# Tuning a minibinder against a Bacteroides peptidase-domain protein

The surface covered by this binder was built mostly from β-strands, bordered by loops and a short helical stretch, with aromatic, aliphatic and charged side chains along it. It belonged to a Peptidase S24/S26A/S26B/S26C domain-containing protein from Bacteroides, and the sequence used may be just one domain of that protein. Every structure and outcome here was computed, and none was tested at the bench.

The target: METRKEIDEVSEFTFAFRMIGDSMNNGSKWSFANGDYLRCDEVNIQDVKIGNDYVIKIGNGYTVRRISSINDRHITIFPLNPLYEESQISIDDIQQMFIVNSCQTKAI

The starting 74-residue minibinder: QKKRRYFFFIIPVPDPDNGDELELYFIMKLREGESFDELLKRAIEKIANLFTDFDEEEFKLLYENSFFKPIRRR

Computed backbone of the complex, before any changes:
Amino acid sequence: METRKEIDEVSEFTFAFRMIGDSMNNGSKWSFANGDYLRCDEVNIQDVKIGNDYVIKIGNGYTVRRISSINDRHITIFPLNPLYEESQISIDDIQQMFIVNSCQTKAI
Amino acid sequence: QKKRRYFFFIIPVPDPDNGDELELYFIMKLREGESFDELLKRAIEKIANLFTDFDEEEFKLLYENSFFKPIRRR
């Protein structure tokens, strides 16, 4: 049965990043609040798009940002909370990119 | 429907822009006939394939010290 196979595949492994802090919270229901779970998939830097949200591994740390611009050497990223500043990062400094596909607010 | 077959793993990861840490959160489904030790081995392999700086020995140590015990969800 195709349905049973699909259920098994979907339910075998899932990961998320849990949001800490308010840098991606602008009060809208499409932003991310403290404690939200961000379901992600790894993507290649060549496949990132302006306006999408990403967990970005830079050095030893991970950060959550939206992309506002991309060129051959740099991307400009910004947090959704206007109290925080945007920044420009070198593509050479990015170790991994994870696209945020969905957000779940339900607490454990 | 009635039995919980999911295990949750929570691993703190650094987030220098948002304070102390993000939490990396994994859900693994226990396969039919699989022991928990076999599930844990699969989780380590999946995590190691997804994350470039994953330290398998550090993960085992964190788990064994019980701060990151699996949590079953309904």
């Amino acid at each position: 049965m195709e349905t049973r196979k699909e259920i098994d595949e979907v339910s075998e492994f899932t990961f998320a990043f849990r949001m800490i802090g308010d840098s991606m919270n602008n009060g809208s229901k499409w932003s991310f609040a403290n404690g939200d779970y961000l379901r992600c998939d790894e993507v290649n830097i060549q496949d990132v798009k302006i306006g999408n949200d990403y967990v970005i591994k830079i050095g030893n740390g991970y950060t959550v940002r939206r992309i506002s611009s991309i060129n051959d050497r740099h991307i400009t990223i910004f947090p959704l909370n206007p109290l925080y500043e945007e920044s420009q990062i070198s593509i050479d400094d990015i170790q991994q990119m994870f696209i945020v596909n969905s957000c779940q607010t339900k607490a454990i | 429907q009635k039995k919980r077959r999911y295990f949750f793993f929570i691993i703190p990861v650094p987030d220098p822009d948002n304070g102390d840490e993000l939490e990396l959160y994994f859900i693994m489904k226990l396969r039919e006939g699989e022991s928990f030790d076999e599930l844990l081995k699969r989780a380590i392999e999946k995590i190691a394939n997804l994350f470039t700086d994953f330290d398998e020995e550090e993960f085992k140590l964190l788990y064994e010290n019980s701060f990151f015990k699996p949590i079953r969800r309904r």

Each trial made substitutions in the best design so far, the incumbent, and was judged against it.

## Trial 1: F51L

The binder's Phe51 sat in a loop, its contacts unknown because the starting design could not be placed reliably on the target. Compared with that design, F51L was predicted to enhance affinity greatly, and it was kept. Leu51 rested against the target's Tyr62. A smaller, more flexible hydrophobic side chain may have fitted better beside that ring.

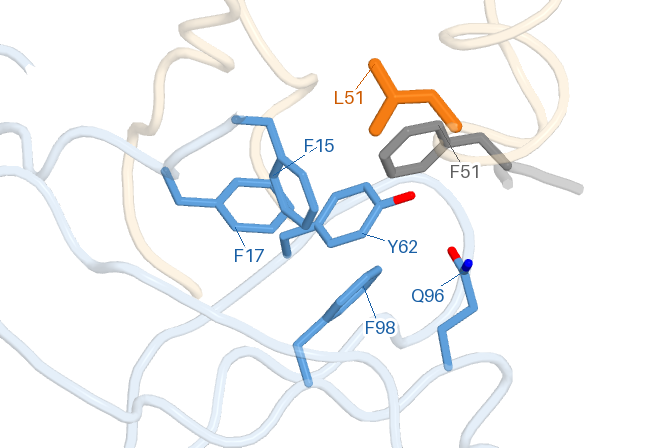
F51L near the target's Phe17, Tyr62 and Phe98, with the old side chain in gray, the new in orange and target residues in blue. Each close-up shows one of several predicted models, with close polar atoms joined by dashes; only those that persist from model to model count as bonds in the text.

## Trial 2: K41M

Lys41, in the binder's first helix, had no lasting contact with the target. K41M probably left the modeled binder holding on about as tightly, and the incumbent stayed. Met41 also stood clear of the interface, which may be why removing the charge mattered little.

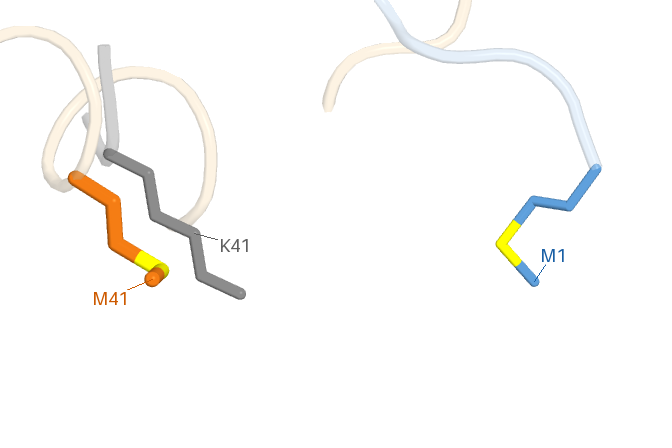
K41M, with the target's Met1.

## Trial 3: L22A

Leu22, on the binder's second strand, nestled among the target's Phe17, Met19, Tyr62 and Val64. The predicted outcome of L22A was a loss, and it was discarded. Ala22 reached only Phe17, and the binder shifted position. A methyl group was presumably too small to fill this hydrophobic hollow.

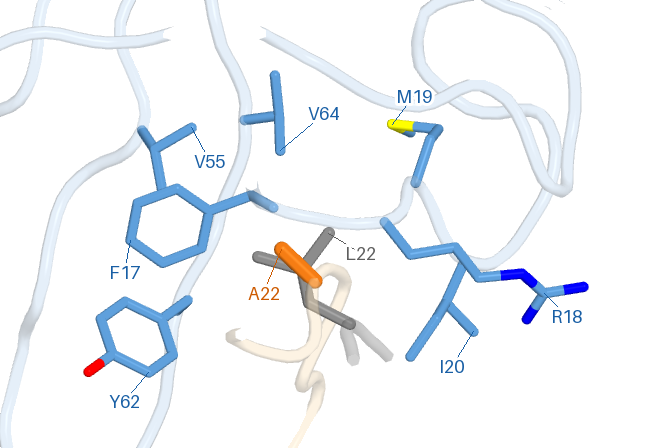
L22A among the target's Phe17, Met19, Tyr62 and Val64.

## Trial 4: V13L/M28I

The binder's loop residue Val13 touched the target's Phe17 and Tyr62, while its strand residue Met28 touched the target's Phe13. When modeled, V13L/M28I appeared to enhance binding, and both were carried forward.

The new side chains kept the same partners. The binder's Pro14 took over from its Asp20 in making a backbone hydrogen bond to the target's Tyr62, and its Leu22 gained the target's Val55 and Thr63. A snugger hydrophobic fit was plausible, though neither substitution could be credited alone.

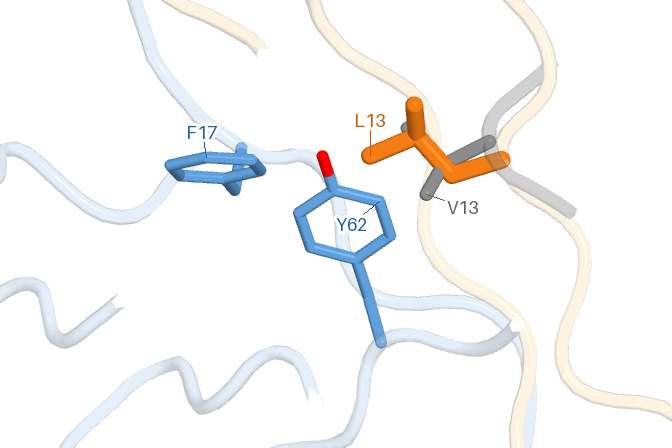
V13L beside the target's Phe17 and Tyr62.

## Trial 5: E23Y/I71W

The binder's Glu23 made backbone hydrogen bonding and a salt bridge with the target's Arg18 and leaned on its Ile20. Ile71, on the binder's third strand, lay off the interface. With E23Y/I71W present, the binder's grip was expected to hold about steady, so the incumbent remained.

Tyr23 gave up the salt bridge but kept the backbone pairing and the Ile20 contact, while Trp71 found no regular partner. The strand pairing may have mattered more here than the charge.

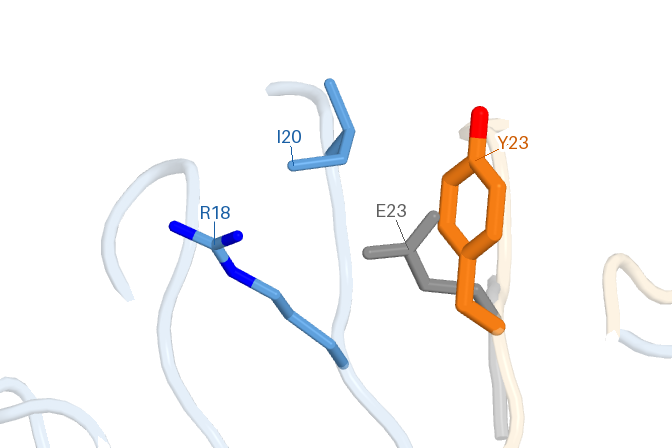
E23Y beside the target's Arg18 and Ile20.

## Trial 6: L13K

The binder's Leu13 lay against the target's Phe17 and Tyr62. Relative to the incumbent, L13K was predicted to reduce affinity sharply, and it was rejected. No dependable binding arrangement emerged. Burying a charged amine against these aromatic rings probably cost too much.

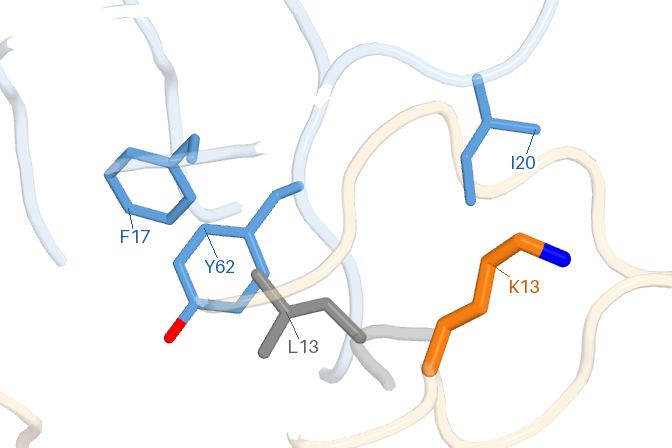
L13K with the target's Phe17, Ile20 and Tyr62.

## Trial 7: L13I/L24F

Besides the binder's Leu13, this trial changed its strand residue Leu24, which touched the target's Phe15 and Phe17. L13I/L24F likely left the modeled binder attached less tightly, and the pair was dropped.

Both replacements kept their partners, but the binder's Leu22 lost the target's Val55 and Thr63, and its Leu50 lost the target's Phe98. Earlier branching at 13, extra bulk at 24, or both may have disturbed the neighboring packing.

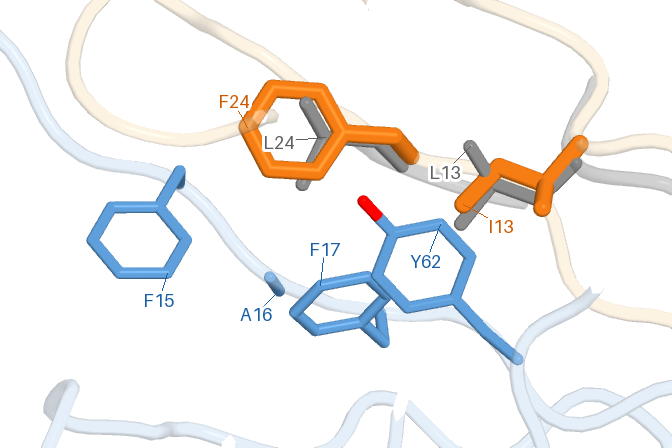
L13I/L24F with the target's Phe15, Phe17 and Tyr62.

## Trial 8: K46R/L51F

The binder's helical Lys46 touched the target's Phe13, and its Leu51 now met the target's Phe17 and Tyr62. For predicted engagement, K46R/L51F was a setback, and it went no further.

Arg46 and Phe51 reached the same residues, but next door the binder's Leu50 lost the target's Phe98, and its Thr52 lost a hydrogen bond to the target's Lys57. This agreed with the earlier preference for leucine at 51, although Arg46 may have contributed.

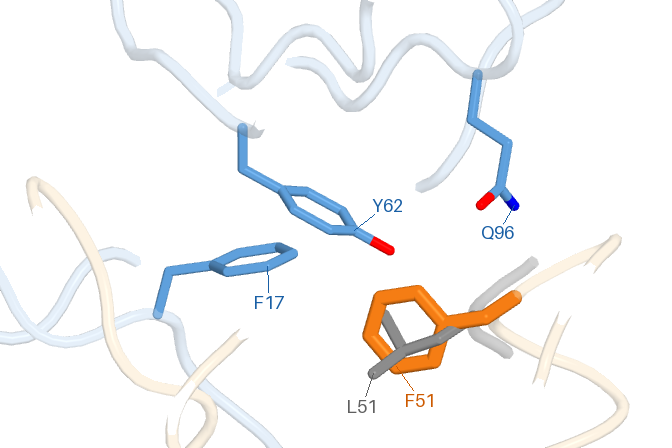
L51F near the target's Phe17, Tyr62 and Gln96.

## Trial 9: D20V/L50I

The binder's loop residue Asp20 only grazed the target's Ile20. Its helical Leu50 sat against the target's Phe15 and Phe98, with a backbone hydrogen bond to Gln96. In the model, D20V/L50I appeared to strengthen binding, and this design became the incumbent.

Val20 and Ile50 repeated the old contacts, while the binder's Pro16 gained the target's Ile58. Shedding a charge or reshaping the helix's hydrophobic face could have helped, but the contacts did not say which.

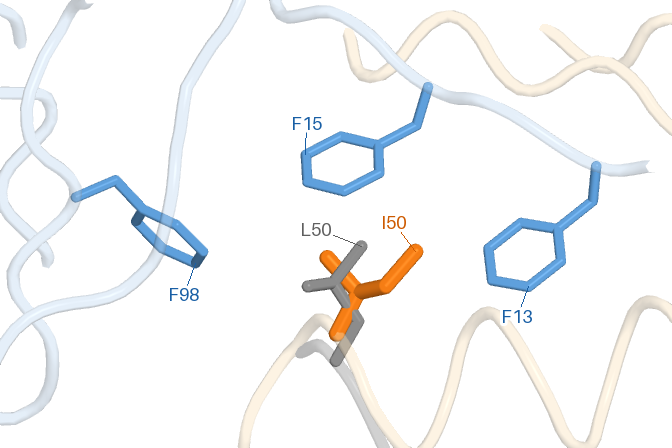
L50I beside the target's Phe13, Phe15 and Phe98.

## Trial 10: L13S/P14A

The binder's Leu13 covered the target's Phe17 and Tyr62, and its Pro14 made a backbone hydrogen bond to that tyrosine. With L13S/P14A, the binder's hold was expected to loosen drastically, and neither was kept.

Both new residues lost regular contact with the target, and the binder's Pro16 left the target's Ile58. A small polar serine, a more flexible backbone, or both probably released the loop.

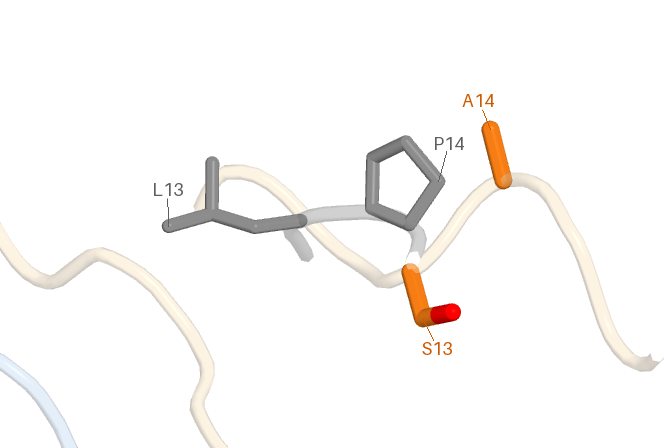
L13S/P14A, with the old binder overlaid on the new pose and no target residue close enough to draw.

## Trial 11: L13Q

Here the binder's Leu13, the partner of the target's Phe17 and Tyr62, changed alone. L13Q was predicted to give far lower affinity than the incumbent, and it was set aside.

Gln13 merely brushed Tyr62, the binder's Pro14 lost its hydrogen bond, and its Pro16 left the target's Ile58 and Gly61. Glutamine is uncharged and near leucine in size, so the loop seemed to need a hydrophobic anchor specifically.

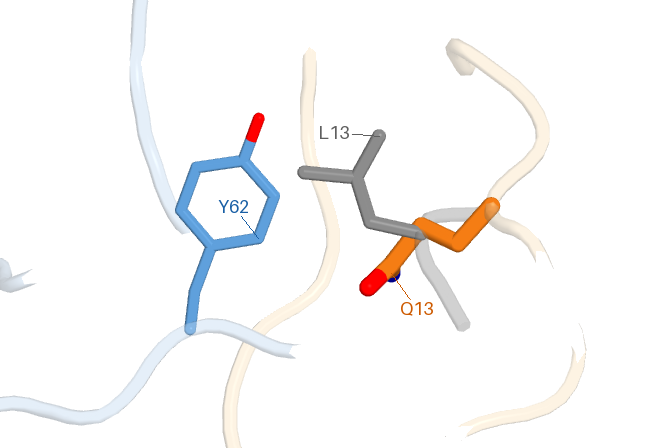
L13Q near the target's Tyr62, with the old binder overlaid on the new pose.

## Trial 12: R31Y

Arg31, in a binder loop, made only glancing contact with the target's Glu12. R31Y probably left predicted binding about as tight as before, and it was not adopted. Tyr31 lay against Glu12 and hydrogen-bonded to it, and the binder's Lys46 formed a salt bridge there too. Such polar contacts may gain little because they compete with water.

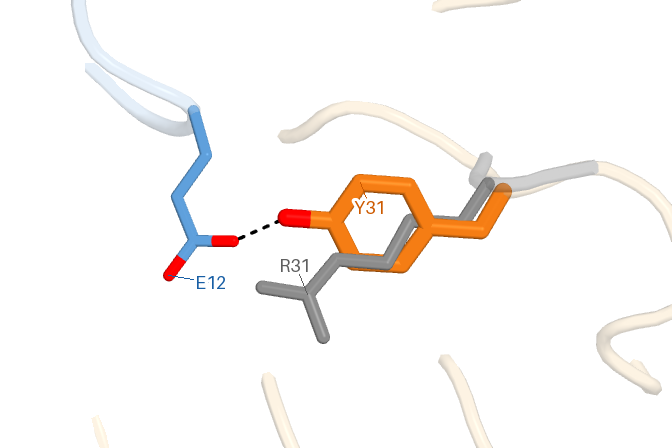
R31Y beside the target's Glu12.

## Trial 13: P70E

Pro70, on the binder's third strand, had no persistent target partner. The computed outcome of P70E was an improvement, and it was carried forward.

Glu70 also stayed off the interface. However, the binder's Tyr25 gained the target's Ala16 and a hydrogen bond to its Ile108 backbone, and the binder's Phe26 replaced Leu24 against the target's Phe15. Proline lacks the backbone NH used in sheet pairing, so removing it may have settled the binder's own sheet.

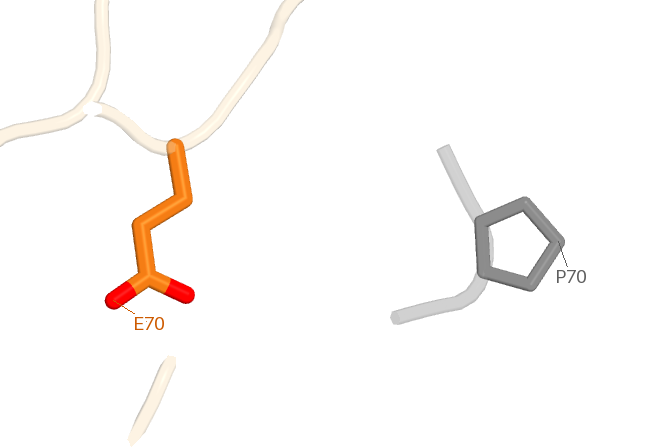
P70E, with the old binder overlaid on the new pose and no target residue near enough to show.

## Trial 14: P14K/I27V

The binder's Pro14 and Ile27 made backbone hydrogen bonds to the target's Tyr62 and Thr14 respectively, and Ile27 also rested against that threonine. Modeled together, P14K/I27V appeared to impair binding, so the incumbent stood.

Both bonds survived, but Val27 traded side-chain contact with Thr14 for the target's Ile108, and the recent gains at the binder's Tyr25 and Phe26 disappeared. Either a looser loop or a shorter strand side chain could have been responsible.

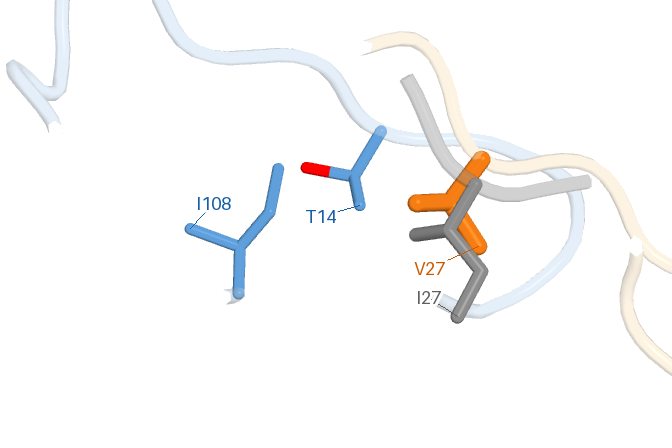
I27V with the target's Thr14 and Ile108.

## Trial 15: P16W/K46L

The binder's loop residue Pro16 fitted against the target's Ile58, Gly61 and Thr63, and its Lys46 against the target's Phe13. Given P16W/K46L, the binder's grip was predicted to slacken, and the pair was declined.

Leu46 retained Phe13. Trp16 kept Ile58 but swapped its other partners for the target's Ser87 and Ile89. The indole may have been too large for proline's niche, though the effect of Leu46 was not isolated.

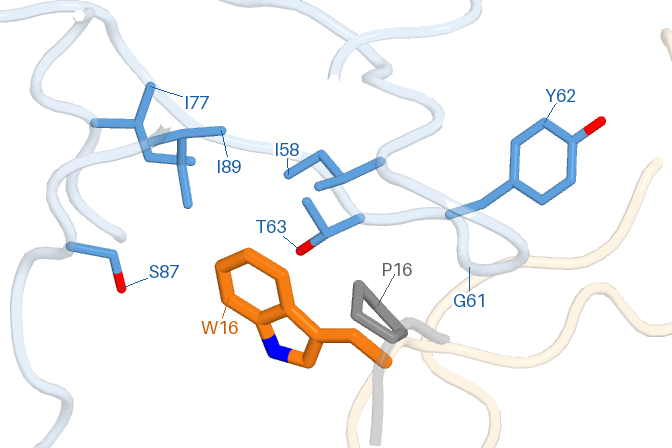
P16W among the target's Ile58, Gly61, Thr63, Ser87 and Ile89.

## Trial 16: Y25V/K46I

The binder's Tyr25 paired its backbone with the target's Ala16, touched Ala16 and Tyr37, and hydrogen-bonded to the backbone of Ile108. The binder's Lys46 still met the target's Phe13. Against the incumbent, Y25V/K46I was predicted to weaken affinity, and it was not retained.

Ile46 kept Phe13. Val25 preserved the backbone pairing and touched the target's Arg18 and Tyr37, but lost the bond to Ile108. Tyrosine's reach and hydroxyl may have been missed, although Ile46 could have shared the blame.

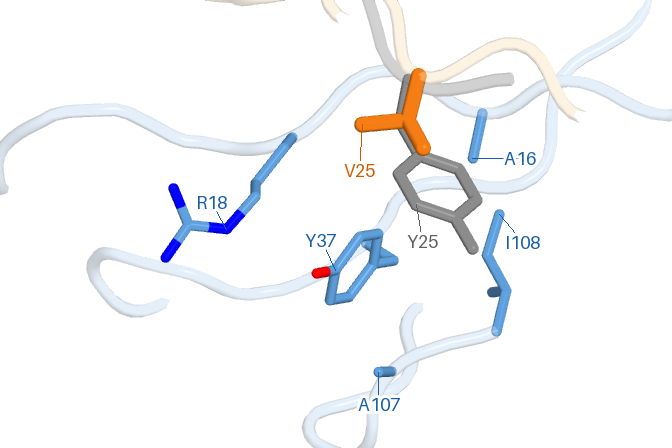
Y25V with the target's Ala16, Arg18, Tyr37 and Ile108.

## The final design

The best design came from trial 13 and carried V13L, D20V, M28I, L50I, F51L and P70E. Its interface was modeled with confidence, and its predicted binding was far better than at the start.

Its sequence: QKKRRYFFFIIPLPDPDNGVELELYFIIKLREGESFDELLKRAIEKIANILTDFDEEEFKLLYENSFFKEIRRR

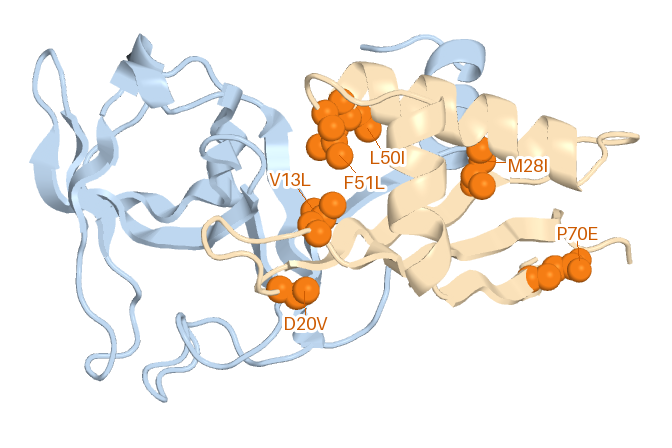
The final complex, with the target in pale blue, the binder in pale orange and side chains changed from the start as orange spheres.

## What this target wants

The predictions favored a binder strand running alongside the target's residues 12 to 20, paired through the backbone at binder positions 21, 23, 25, 27 and 29, with hydrophobic side chains around it. Leucine suited binder position 13, against the target's Phe17 and Tyr62; position 22, in the hollow by Met19 and Val64; and position 51, against Tyr62 and Phe98. The binder's Phe26, Ile28 and Ile50 covered the target's Phe13 and Phe15.

On evidence from paired substitutions, the predictions also leaned toward keeping the binder's Pro14, Pro16, Leu24, Tyr25, Ile27 and Lys46. Positions 23, 31, 41 and 71 tolerated the changes tried, and glutamate was preferred to proline at 70.

The clearest things to avoid were a polar or charged residue at binder position 13, a tiny one at 22 and phenylalanine at 51.